The antibody Fv covers a surface of acyl-coenzyme A thioesterase THEM4, from Desulfobulbales, made mostly of strands, where charged side chains lie among aromatic and aliphatic ones.

Target: MTKHVPDRHAVSSHRYCLMCGCDNPLSFGLDFKLDSNNIAAATFRPDENLQGYQGIVHGGVLSALLDTAMAQCLLKQNIEALTGELTIRFYQPVACNSLLSIRAWVDSSLPPLFHLRAEILVDDRLACKARAKFMQR

Starting design: VH: QVQLVQSGAEVKKPGASVKVSCKGSGYIFPYYPIHWVRQAPGQRLEWIGEISASTDFKRYNQKFKGRVTLTVDISASTAYMELSSLRSEDTAVYYCAREDNDIEALEIWGQGTLVTVSS VL: DVVMTQSPLSLPVTPGEPASISCRSSQSLSYLNLDADLNWYLQKPGQSPQLLIYGASNRASGVPDRFSGSGSGTDFTLKISRVEAEDVGVYYCMQDIGVPYTFGQGTKVEIK

Co-folded model of the target and the binder:
């Protein structure tokens, strides 16, 4: 029987990540921290290179921030999982160069299934939110 | 059938603490967040906070920060709300409610627990 | 905190007649006229609140079709097309766009 090798996805799977990978030159450089209540959080200031309509952050960029926050929430708890379903609601356009506050948490779990939620706030007002189903690898 | 059954009425003195229980049945308890809402006599409903049963994730109304603690015991399918440093203004009926994942609203409510704070 | 304001606060009705309750929020609860983070509850005398409407316009399971919700942005309405005796109680709107979730003052519906 082959010796169990640690899951390389837990260590190396995100070093080239577009959102948080330190080895990806296009990376947004997000650095999520997990607090004592297992909330993952980061801040981010998207510049004009991330716009959709002129001066407005692309909705797809906001979606990627939310998905990454939820993925990082699990990863910081040593859970490698894939996004199976992602639902996003937007509450206002987000101007480029706004400071985004990004938060994610596990809403419920029944391994290998995890339900997650995430939010992006601008000036303490909700800009968009997500819920997702993640399946543990 | 899905139910939330709360502990019985409590009478407390100012400065004491109270711990109200909320037992869920008829569903997979860790799958749904539990919210707590109170209603003082003749007043509107007031949201206290929420807890994810499976992850201990919590959010509180800042009005109660430092005085309220939400917990769960998954093996007992029971959520708890503890309110400390009680004042006469804390006299209210305390409800637990289950949020539904699909509609994201408080669909199932407990019967309520009257907490009376008097000297 | 988002402030929710209901009117009227007292609504005496005759059975068989329509009723209408207004709810305003201090900030928008919707975007582009899509579903709003606005719910309606009925608290019958001596009972726990029960969900009537979620997302401003969707009836909860088991709620009669004489109840309807509408509105977007900051202005919302609950309508009862034909009030029945069992509809008496206090009606609350609630926002769940952000914490703390907040309720309106309540509208007491009673038979006159």
């Amino acid at each position: 029987m082959t010796k169990h090798v640690p899951d390389r996805h837990a260590v190396s799977s995100h070093r080239y990540c577009l959102m948080c990978g330190c080895d990806n030159p296009l990376s947004f450089g997000l650095d999520f921290k997990l607090d004592s209540n297992n909330i993952a959080a980061a801040t981010f200031r998207p510049d004009e290179n991330l716009q959709g309509y002129q001066g407005i952050v692309h909705g797809g960029v906001l979606s990627a921030l939310l998905d990454t926050a939820m993925a990082q929430c699990l990863l910081k708890q040593n859970i490698e999982a894939l996004t199976g379903e992602l639902t996003i609601r937007f509450y206002q356009p987000v101007a480029c160069n706004s400071l985004l506050s990004i938060r994610a948490w596990v809403d419920s779990s029944l391994p290998p299934l995890f339900h997650l939620r995430a939010e992006i706030l601008v000036d303490d007002r909700l800009a968009c939110k997500a819920r997702a189903k993640f399946m543990q690898r | 059938q899905v139910q939330l059954v709360q502990s019985g009425a409590e009478v407390k003195k100012p400065g004491a603490s109270v711990k109200v229980s909320c037992k869920g049945s008829g569903y997979i308890f860790p799958y749904y967040p539990i919210h707590w809402v109170r209603q003082a006599p003749g007043q509107r409903l007031e949201w206290i906070g929420e807890i994810s049963a499976s992850t201990d994730f919590k959010r509180y109304n800042q009005k109660f920060k430092g005085r309220v603690t939400l917990t769960v015991d998954i093996s007992a399918s029971t959520a708890y709300m503890e309110l400390s440093s009680l004042r006469s203004e804390d006299t209210a009926v305390y409800y637990c409610a289950r949020e539904d994942n699909d509609i994201e609203a408080l669909e199932i409510w407990g019967q309520g627990t009257l907490v009376t704070v008097s000297s | 905190d988002v402030v929710m304001t209901q009117s009227p606060l007292s609504l005496p009705v005759t059975p068989g007649e329509p009723a209408s309750i207004s709810c305003r929020s201090s900030q928008s609860l919707s975007y582009l006229n899509l579903d709003a983070d606005l719910n309606w509850y009925l608290q019958k005398p001596g009972q726990s609140p029960q969900l009537l409407i979620y997302g401003a316009s969707n009836r909860a399971s088991g709620v009669p079709d004489r109840f309807s919700g509408s509105g977007s942005g900051t202005d919302f309405t609950l309508k009862i097309s034909r009030v029945e005796a069992e509809d008496v109680g206090v009606y609350y709107c609630m926002q769940d766009i952000g914490v703390p979730y907040t309720f309106g003052q309540g509208t007491k519906v009673e038979i006159k």

All structures and binding changes here are computed, not measured. Numbering is sequential along each chain. Binder residues are marked heavy or light; all others belong to the target.

The first mutant swaps heavy Glu99 to Trp and heavy Asp102 to Val. The glutamate forms a salt bridge with Arg117, and the aspartate grazes Arg131. When the pair is modeled, the complex is about as stable as before, so the starting design stays. Both new side chains make only slight contact, suggesting that this bridge is dispensable.

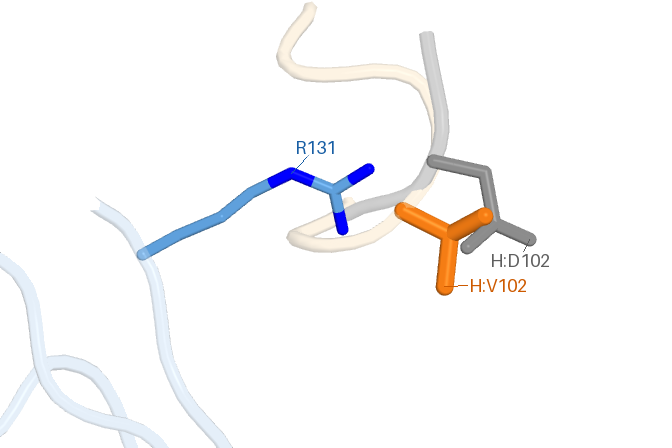
Heavy Asp102 to Val beside Arg131, with the old side chain gray, the new one orange and the target blue. In every panel, a dashed line is a polar contact in that particular model; the description keeps to bonds found in a majority of the models.

Next come heavy Asn101 to Lys and heavy Glu104 to Val. Both originals engage Arg131, the first by a backbone hydrogen bond, the second by packing and a salt bridge. The model suggests that affinity ends up higher, and both swaps carry forward. The lysine pairs with Asp107, while the valine still rests against Arg131. The new charge pair may help, though neither swap is isolated.

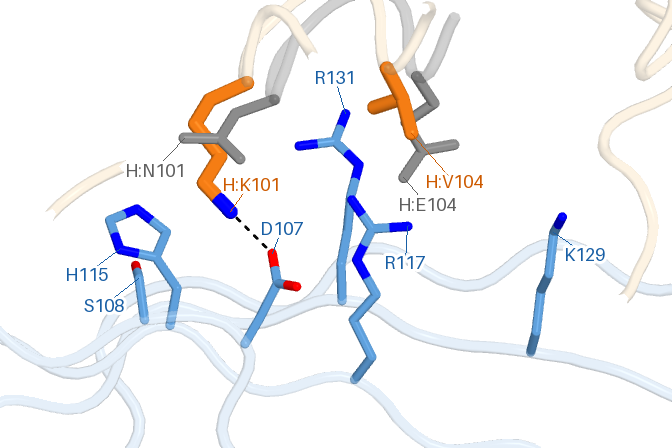
Heavy Asn101 to Lys and heavy Glu104 to Val, near Asp107, Arg117 and Arg131.

Heavy Ser52 to Met is paired with light Tyr31 to Phe. The serine hydrogen-bonds to the Asp107 backbone, and the tyrosine lies along Phe90, Tyr91, Gln92 and Pro93. This mutant is dropped, with far worse predicted binding. It cannot be placed reliably on the target, so its contacts are unknown. Methionine may crowd a tight polar site.

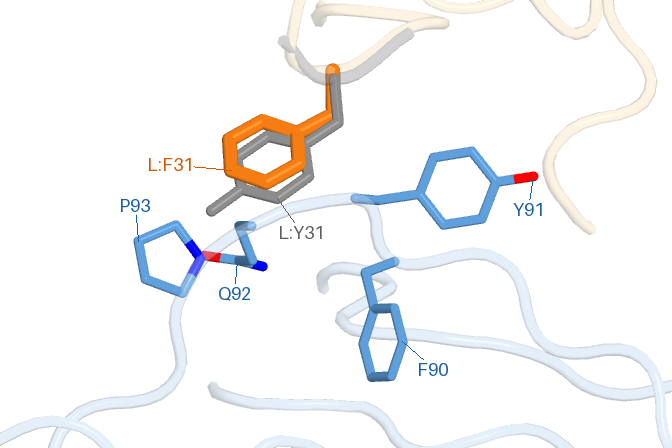
Light Tyr31 to Phe, with Phe90 through Pro93.

Four swaps go in together: heavy Pro30 to His, heavy Val104 to Asp, light Tyr31 to Val and light Ile97 to Gln. The originals respectively brush Ser108, contact Arg131, cover Phe90 through Pro93, and lean on Tyr91 and Leu126. One would expect weaker binding than with the best design so far, so none is kept. The aspartate bridges to Arg117 and Arg131, and the glutamine backbone bonds to Lys129, but the histidine contacts little and light Val31 misses Gln92 and Pro93. Heavy Arg59 also nears Arg117, and that repulsion may offset the new bonds.

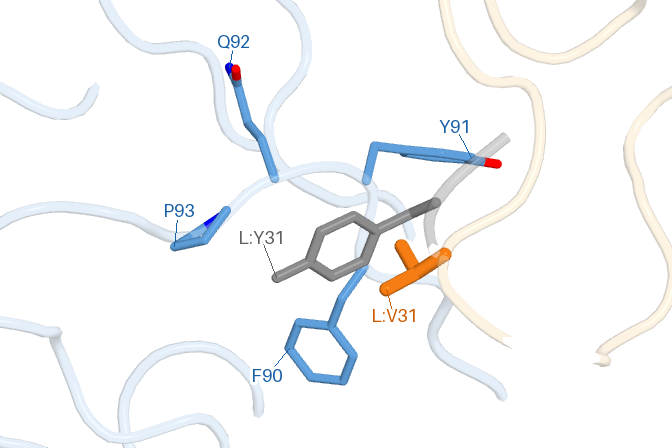
Light Tyr31 to Val, with Phe90 through Pro93.

Light Tyr31 to Ser, alone, removes the same ring from Phe90 through Pro93. The predicted outcome against the best design so far is a gain, and the swap stays. Serine sits against Arg89 and Tyr91, while light Leu32 gains packing and a backbone-to-backbone hydrogen bond with Phe90. A small polar residue may let the loop settle closer, outweighing losses such as the bridge from heavy Arg59 to Glu119.

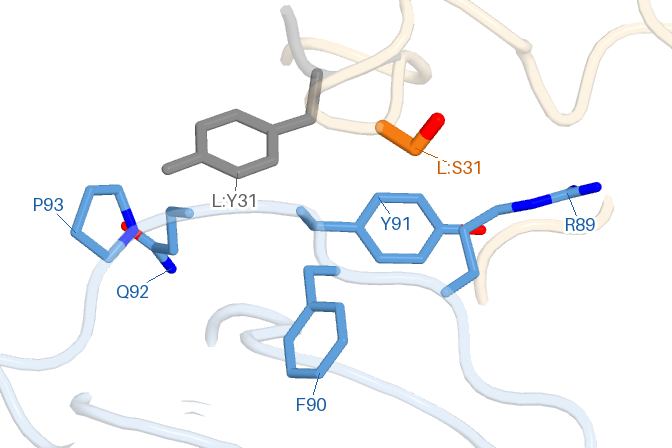
Light Tyr31 to Ser, with Arg89 through Pro93.

Heavy Tyr31 to Met replaces a ring that contacts Leu110 and His115 and hydrogen-bonds to the latter. When modeled, the swap leaves stability essentially unaffected and is not adopted. Methionine keeps both packing partners and bonds to Ser108 through its backbone, while heavy Lys101 loses its bonds to Asp107 and Arg131. Gains and losses plausibly cancel.

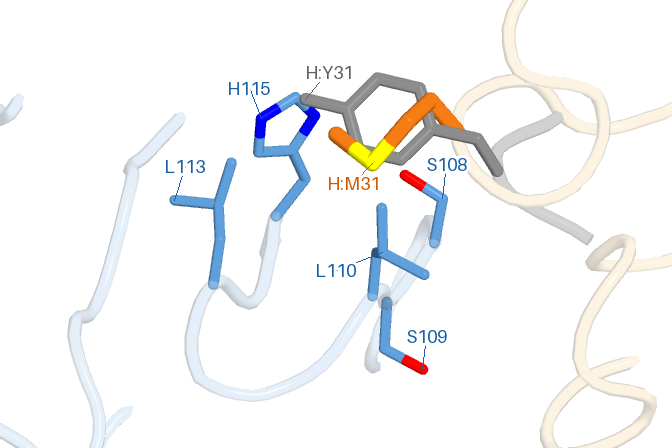
Heavy Tyr31 to Met, near Ser108, Leu110 and His115.

The next mutant combines heavy Phe57 to Ala, heavy Glu99 to Asn, heavy Lys101 to Phe and light Leu32 to Phe. Beforehand, the phenylalanine covers Ile39 and Trp105, and the glutamate pairs with Arg117 but lies near acidic Asp107. The lysine bonds to Asp107, Ser108 and Arg131, and the leucine contacts Phe90 through Gln92. The model suggests higher affinity, and all four carry forward. Heavy Phe101 spreads across Asp107, His115, Arg117, Arg131, Ala132 and Lys133, while light Phe32 retains Phe90 and the other two make little contact. A ring likely suits the flat faces and long stems of these basic residues, and removing the acid may ease repulsion, but the credit cannot be divided.

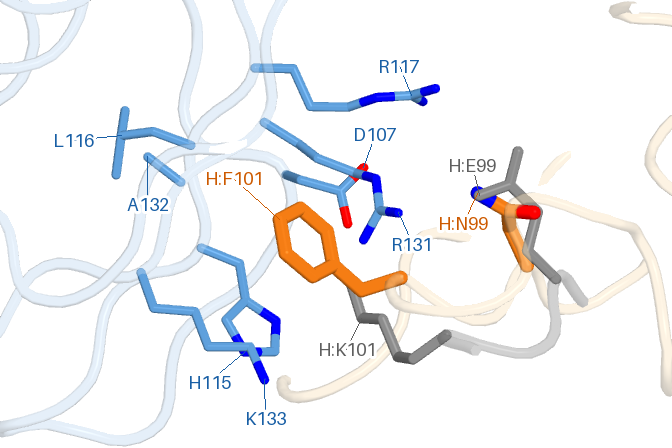
Heavy Lys101 to Phe and heavy Glu99 to Asn, near Asp107, His115, Arg117 and Arg131.

Heavy Ile28 to Val shortens a side chain resting on Leu110. Predicted binding shows no real gain or loss, and isoleucine stays. Valine reaches Leu110 too, so the extra carbon seems unimportant.

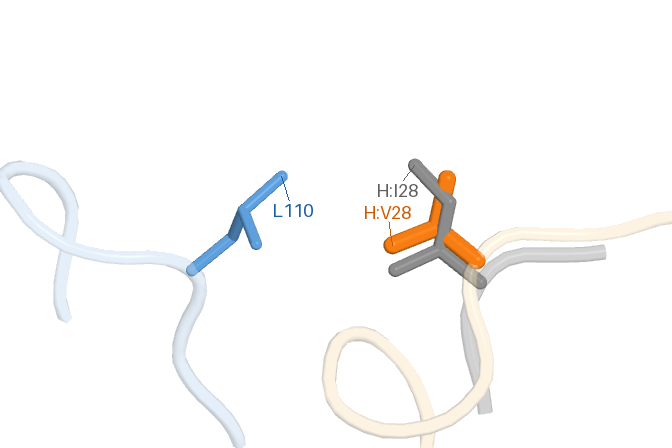
Heavy Ile28 to Val, beside Leu110.

Heavy Lys58 to Pro comes with light Ser30 to Asn. The lysine lies against Asn37, sharing a backbone hydrogen bond, and the serine skims Tyr91. One would expect this mutant to bind far more weakly, and it is discarded. Asparagine changes little, but the Asn37 bond disappears. Proline, which lacks an amide hydrogen and constrains the backbone, is the likelier cause.

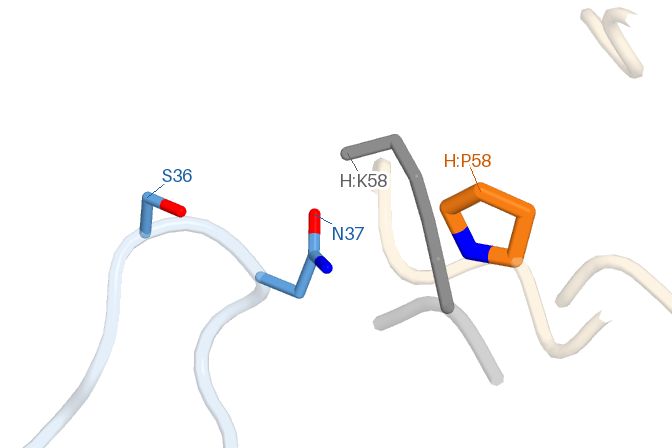
Heavy Lys58 to Pro, beside Ser36 and Asn37.

Heavy Arg59 to Leu replaces a residue that touches Trp105, pairs with Glu119 and sits near Arg117. The computed outcome is a wash, so arginine remains. Leucine meets Ile39 and Trp105, and heavy Glu50 gains a bridge to Arg117. Together with reduced repulsion, these may repay the lost charge pair.

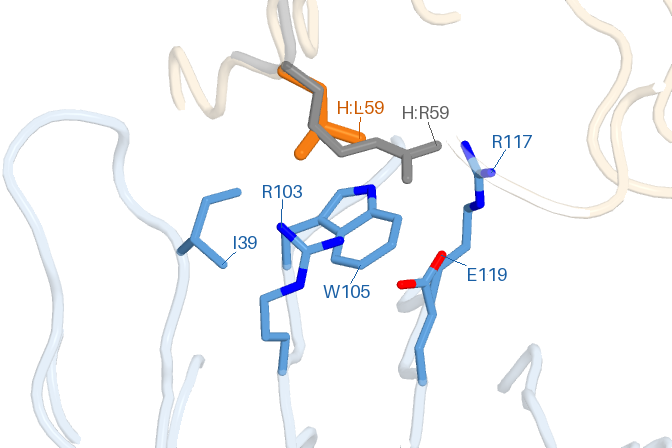
Heavy Arg59 to Leu, near Ile39, Trp105, Arg117 and Glu119.

Heavy Tyr31 to Met returns alongside heavy Pro33 to Ala. The tyrosine now contacts Ser109, Leu110 and Leu113, with a backbone bond to Ser108, and the proline touches Asp107. When the pair is modeled, the complex is stabilized, and both are kept. Methionine retains Ser108 and Leu110, and alanine retains Asp107, so the contacts do not explain the gain. Since methionine alone is neutral earlier, the alanine or the changed surroundings may matter.

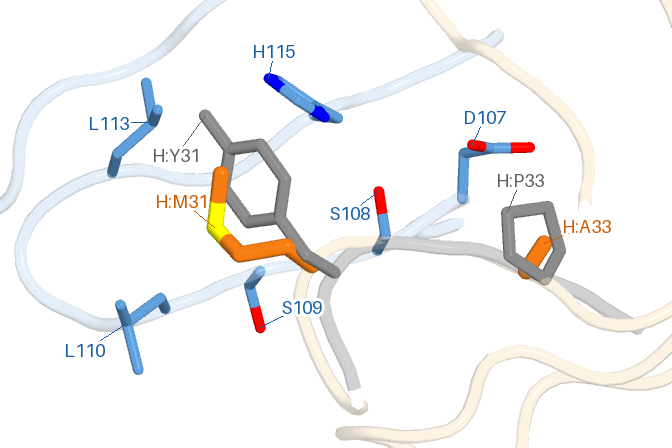
Heavy Tyr31 to Met and heavy Pro33 to Ala, with Asp107 through Leu110.

Heavy Lys58 to Thr and heavy Val104 to Asp alter residues touching Asn37 and Arg131, respectively. The model leaves affinity about where it was, and neither is retained. Threonine preserves the Asn37 backbone bond and adds another hydrogen bond. Aspartate exchanges Arg131 packing for an Arg117 salt bridge, apparently with little net effect.

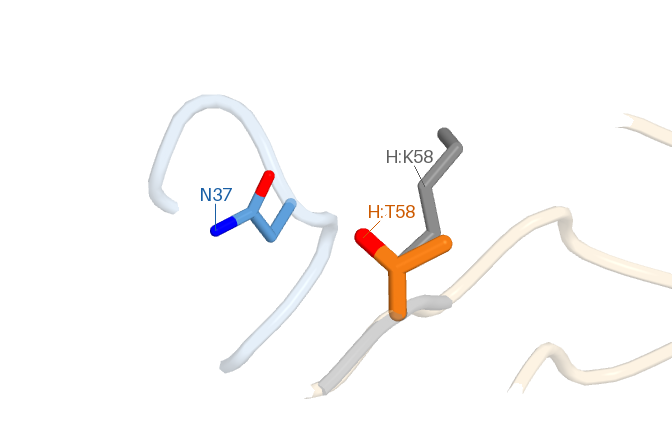
Heavy Lys58 to Thr, beside Asn37.

Heavy Pro30 to Asp and light Asp35 to Glu change residues whose backbones bond to Ser109 and Arg89, respectively. The prediction is no appreciable gain or loss, so the mutant is set aside. Both bonds persist, and glutamate adds a salt bridge with Arg89, perhaps worth little once the cost of shedding water is paid.

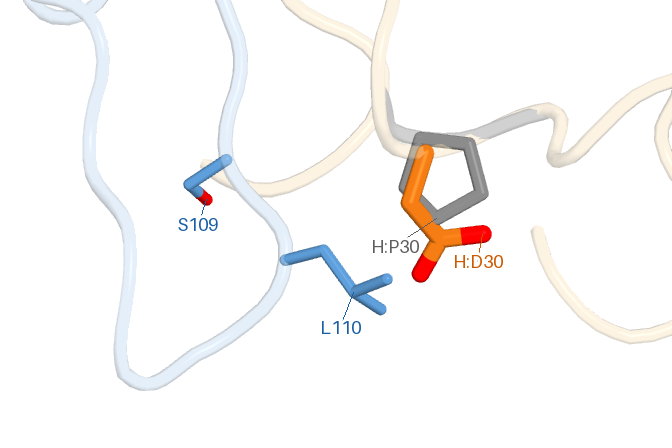
Heavy Pro30 to Asp, beside Ser109 and Leu110.

Heavy Pro30 to Thr is tried with light Gly98 to Gln. The proline has its Ser109 backbone bond, and the glycine has no lasting contact. One would expect tighter binding than with the best design so far, and both carry forward. Threonine adds a side-chain bond to the Ser109 backbone. Glutamine bonds to the backbones of Asp124 and Leu126 and rests against the latter. Either swap may help by satisfying exposed backbone groups.

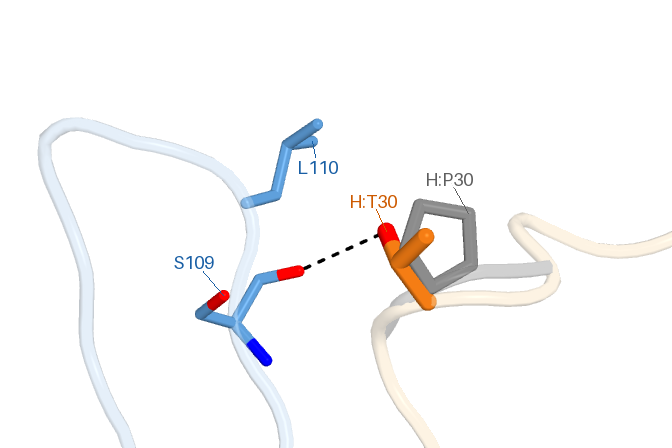
Heavy Pro30 to Thr, beside Ser109 and Leu110.

Heavy Glu107 to Asp accompanies light Ile97 to Met. The glutamate has no persistent target contact, while the isoleucine touches Tyr91 and Leu126 and bonds to Lys129 through its backbone. The predicted outcome is a wash, and neither is kept. Methionine reproduces those contacts and aspartate stays disengaged, which probably explains the tie, although light Ser31 and light Asp37 lose packing against Tyr91.

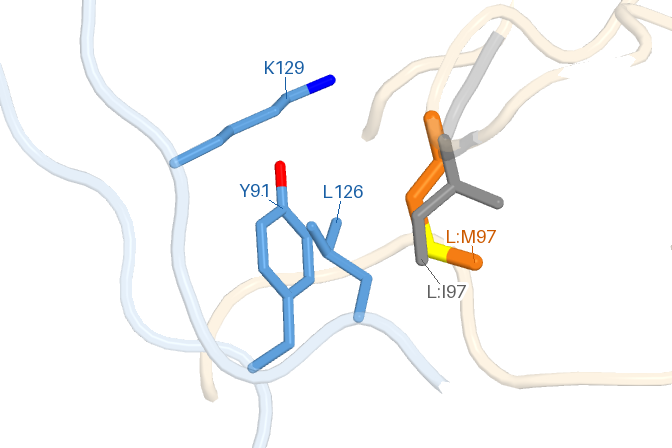
Light Ile97 to Met, with Tyr91, Leu126 and Lys129.

The overall best is the design completed by heavy Thr30 and light Gln98. It has a confidently modeled interface and is predicted to bind far better than the start.

Final design: VH: QVQLVQSGAEVKKPGASVKVSCKGSGYIFTMYAIHWVRQAPGQRLEWIGEISASTDAKRYNQKFKGRVTLTVDISASTAYMELSSLRSEDTAVYYCARNDFDIVALEIWGQGTLVTVSS VL: DVVMTQSPLSLPVTPGEPASISCRSSQSLSSFNLDADLNWYLQKPGQSPQLLIYGASNRASGVPDRFSGSGSGTDFTLKISRVEAEDVGVYYCMQDIQVPYTFGQGTKVEIK

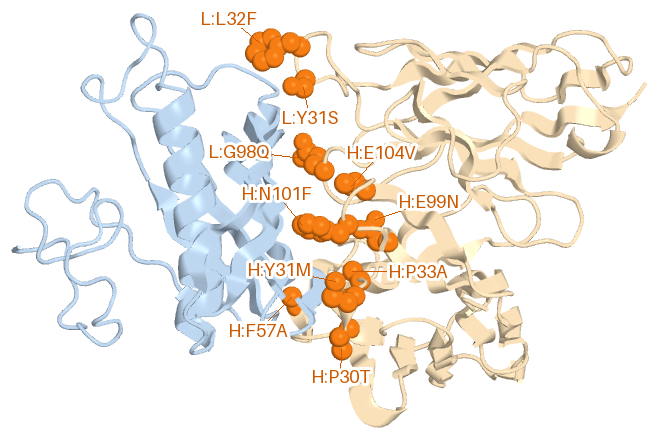
The final complex, with the target pale blue, the binder pale orange and side chains that differ from the start as orange spheres.

The predictions favor an aromatic ring at heavy 101, lying among His115, Arg117 and Arg131, and a small polar residue at light 31 beside Phe90. They also favor neutral hydrogen-bonding side chains at heavy 30 and light 98 that reach the target's backbone, and methionine at heavy 31, against Leu110, together with alanine at heavy 33. Of these, only light Ser31 shows its benefit in isolation. Aliphatic side chains suffice at heavy 28 and light 97, and extra acids facing the target's arginines bring no evident benefit. The changes to avoid, each inferred from a paired swap, are bulk at heavy 52 and proline at heavy 58, where the binder hydrogen-bonds to the backbones of Asp107 and Asn37.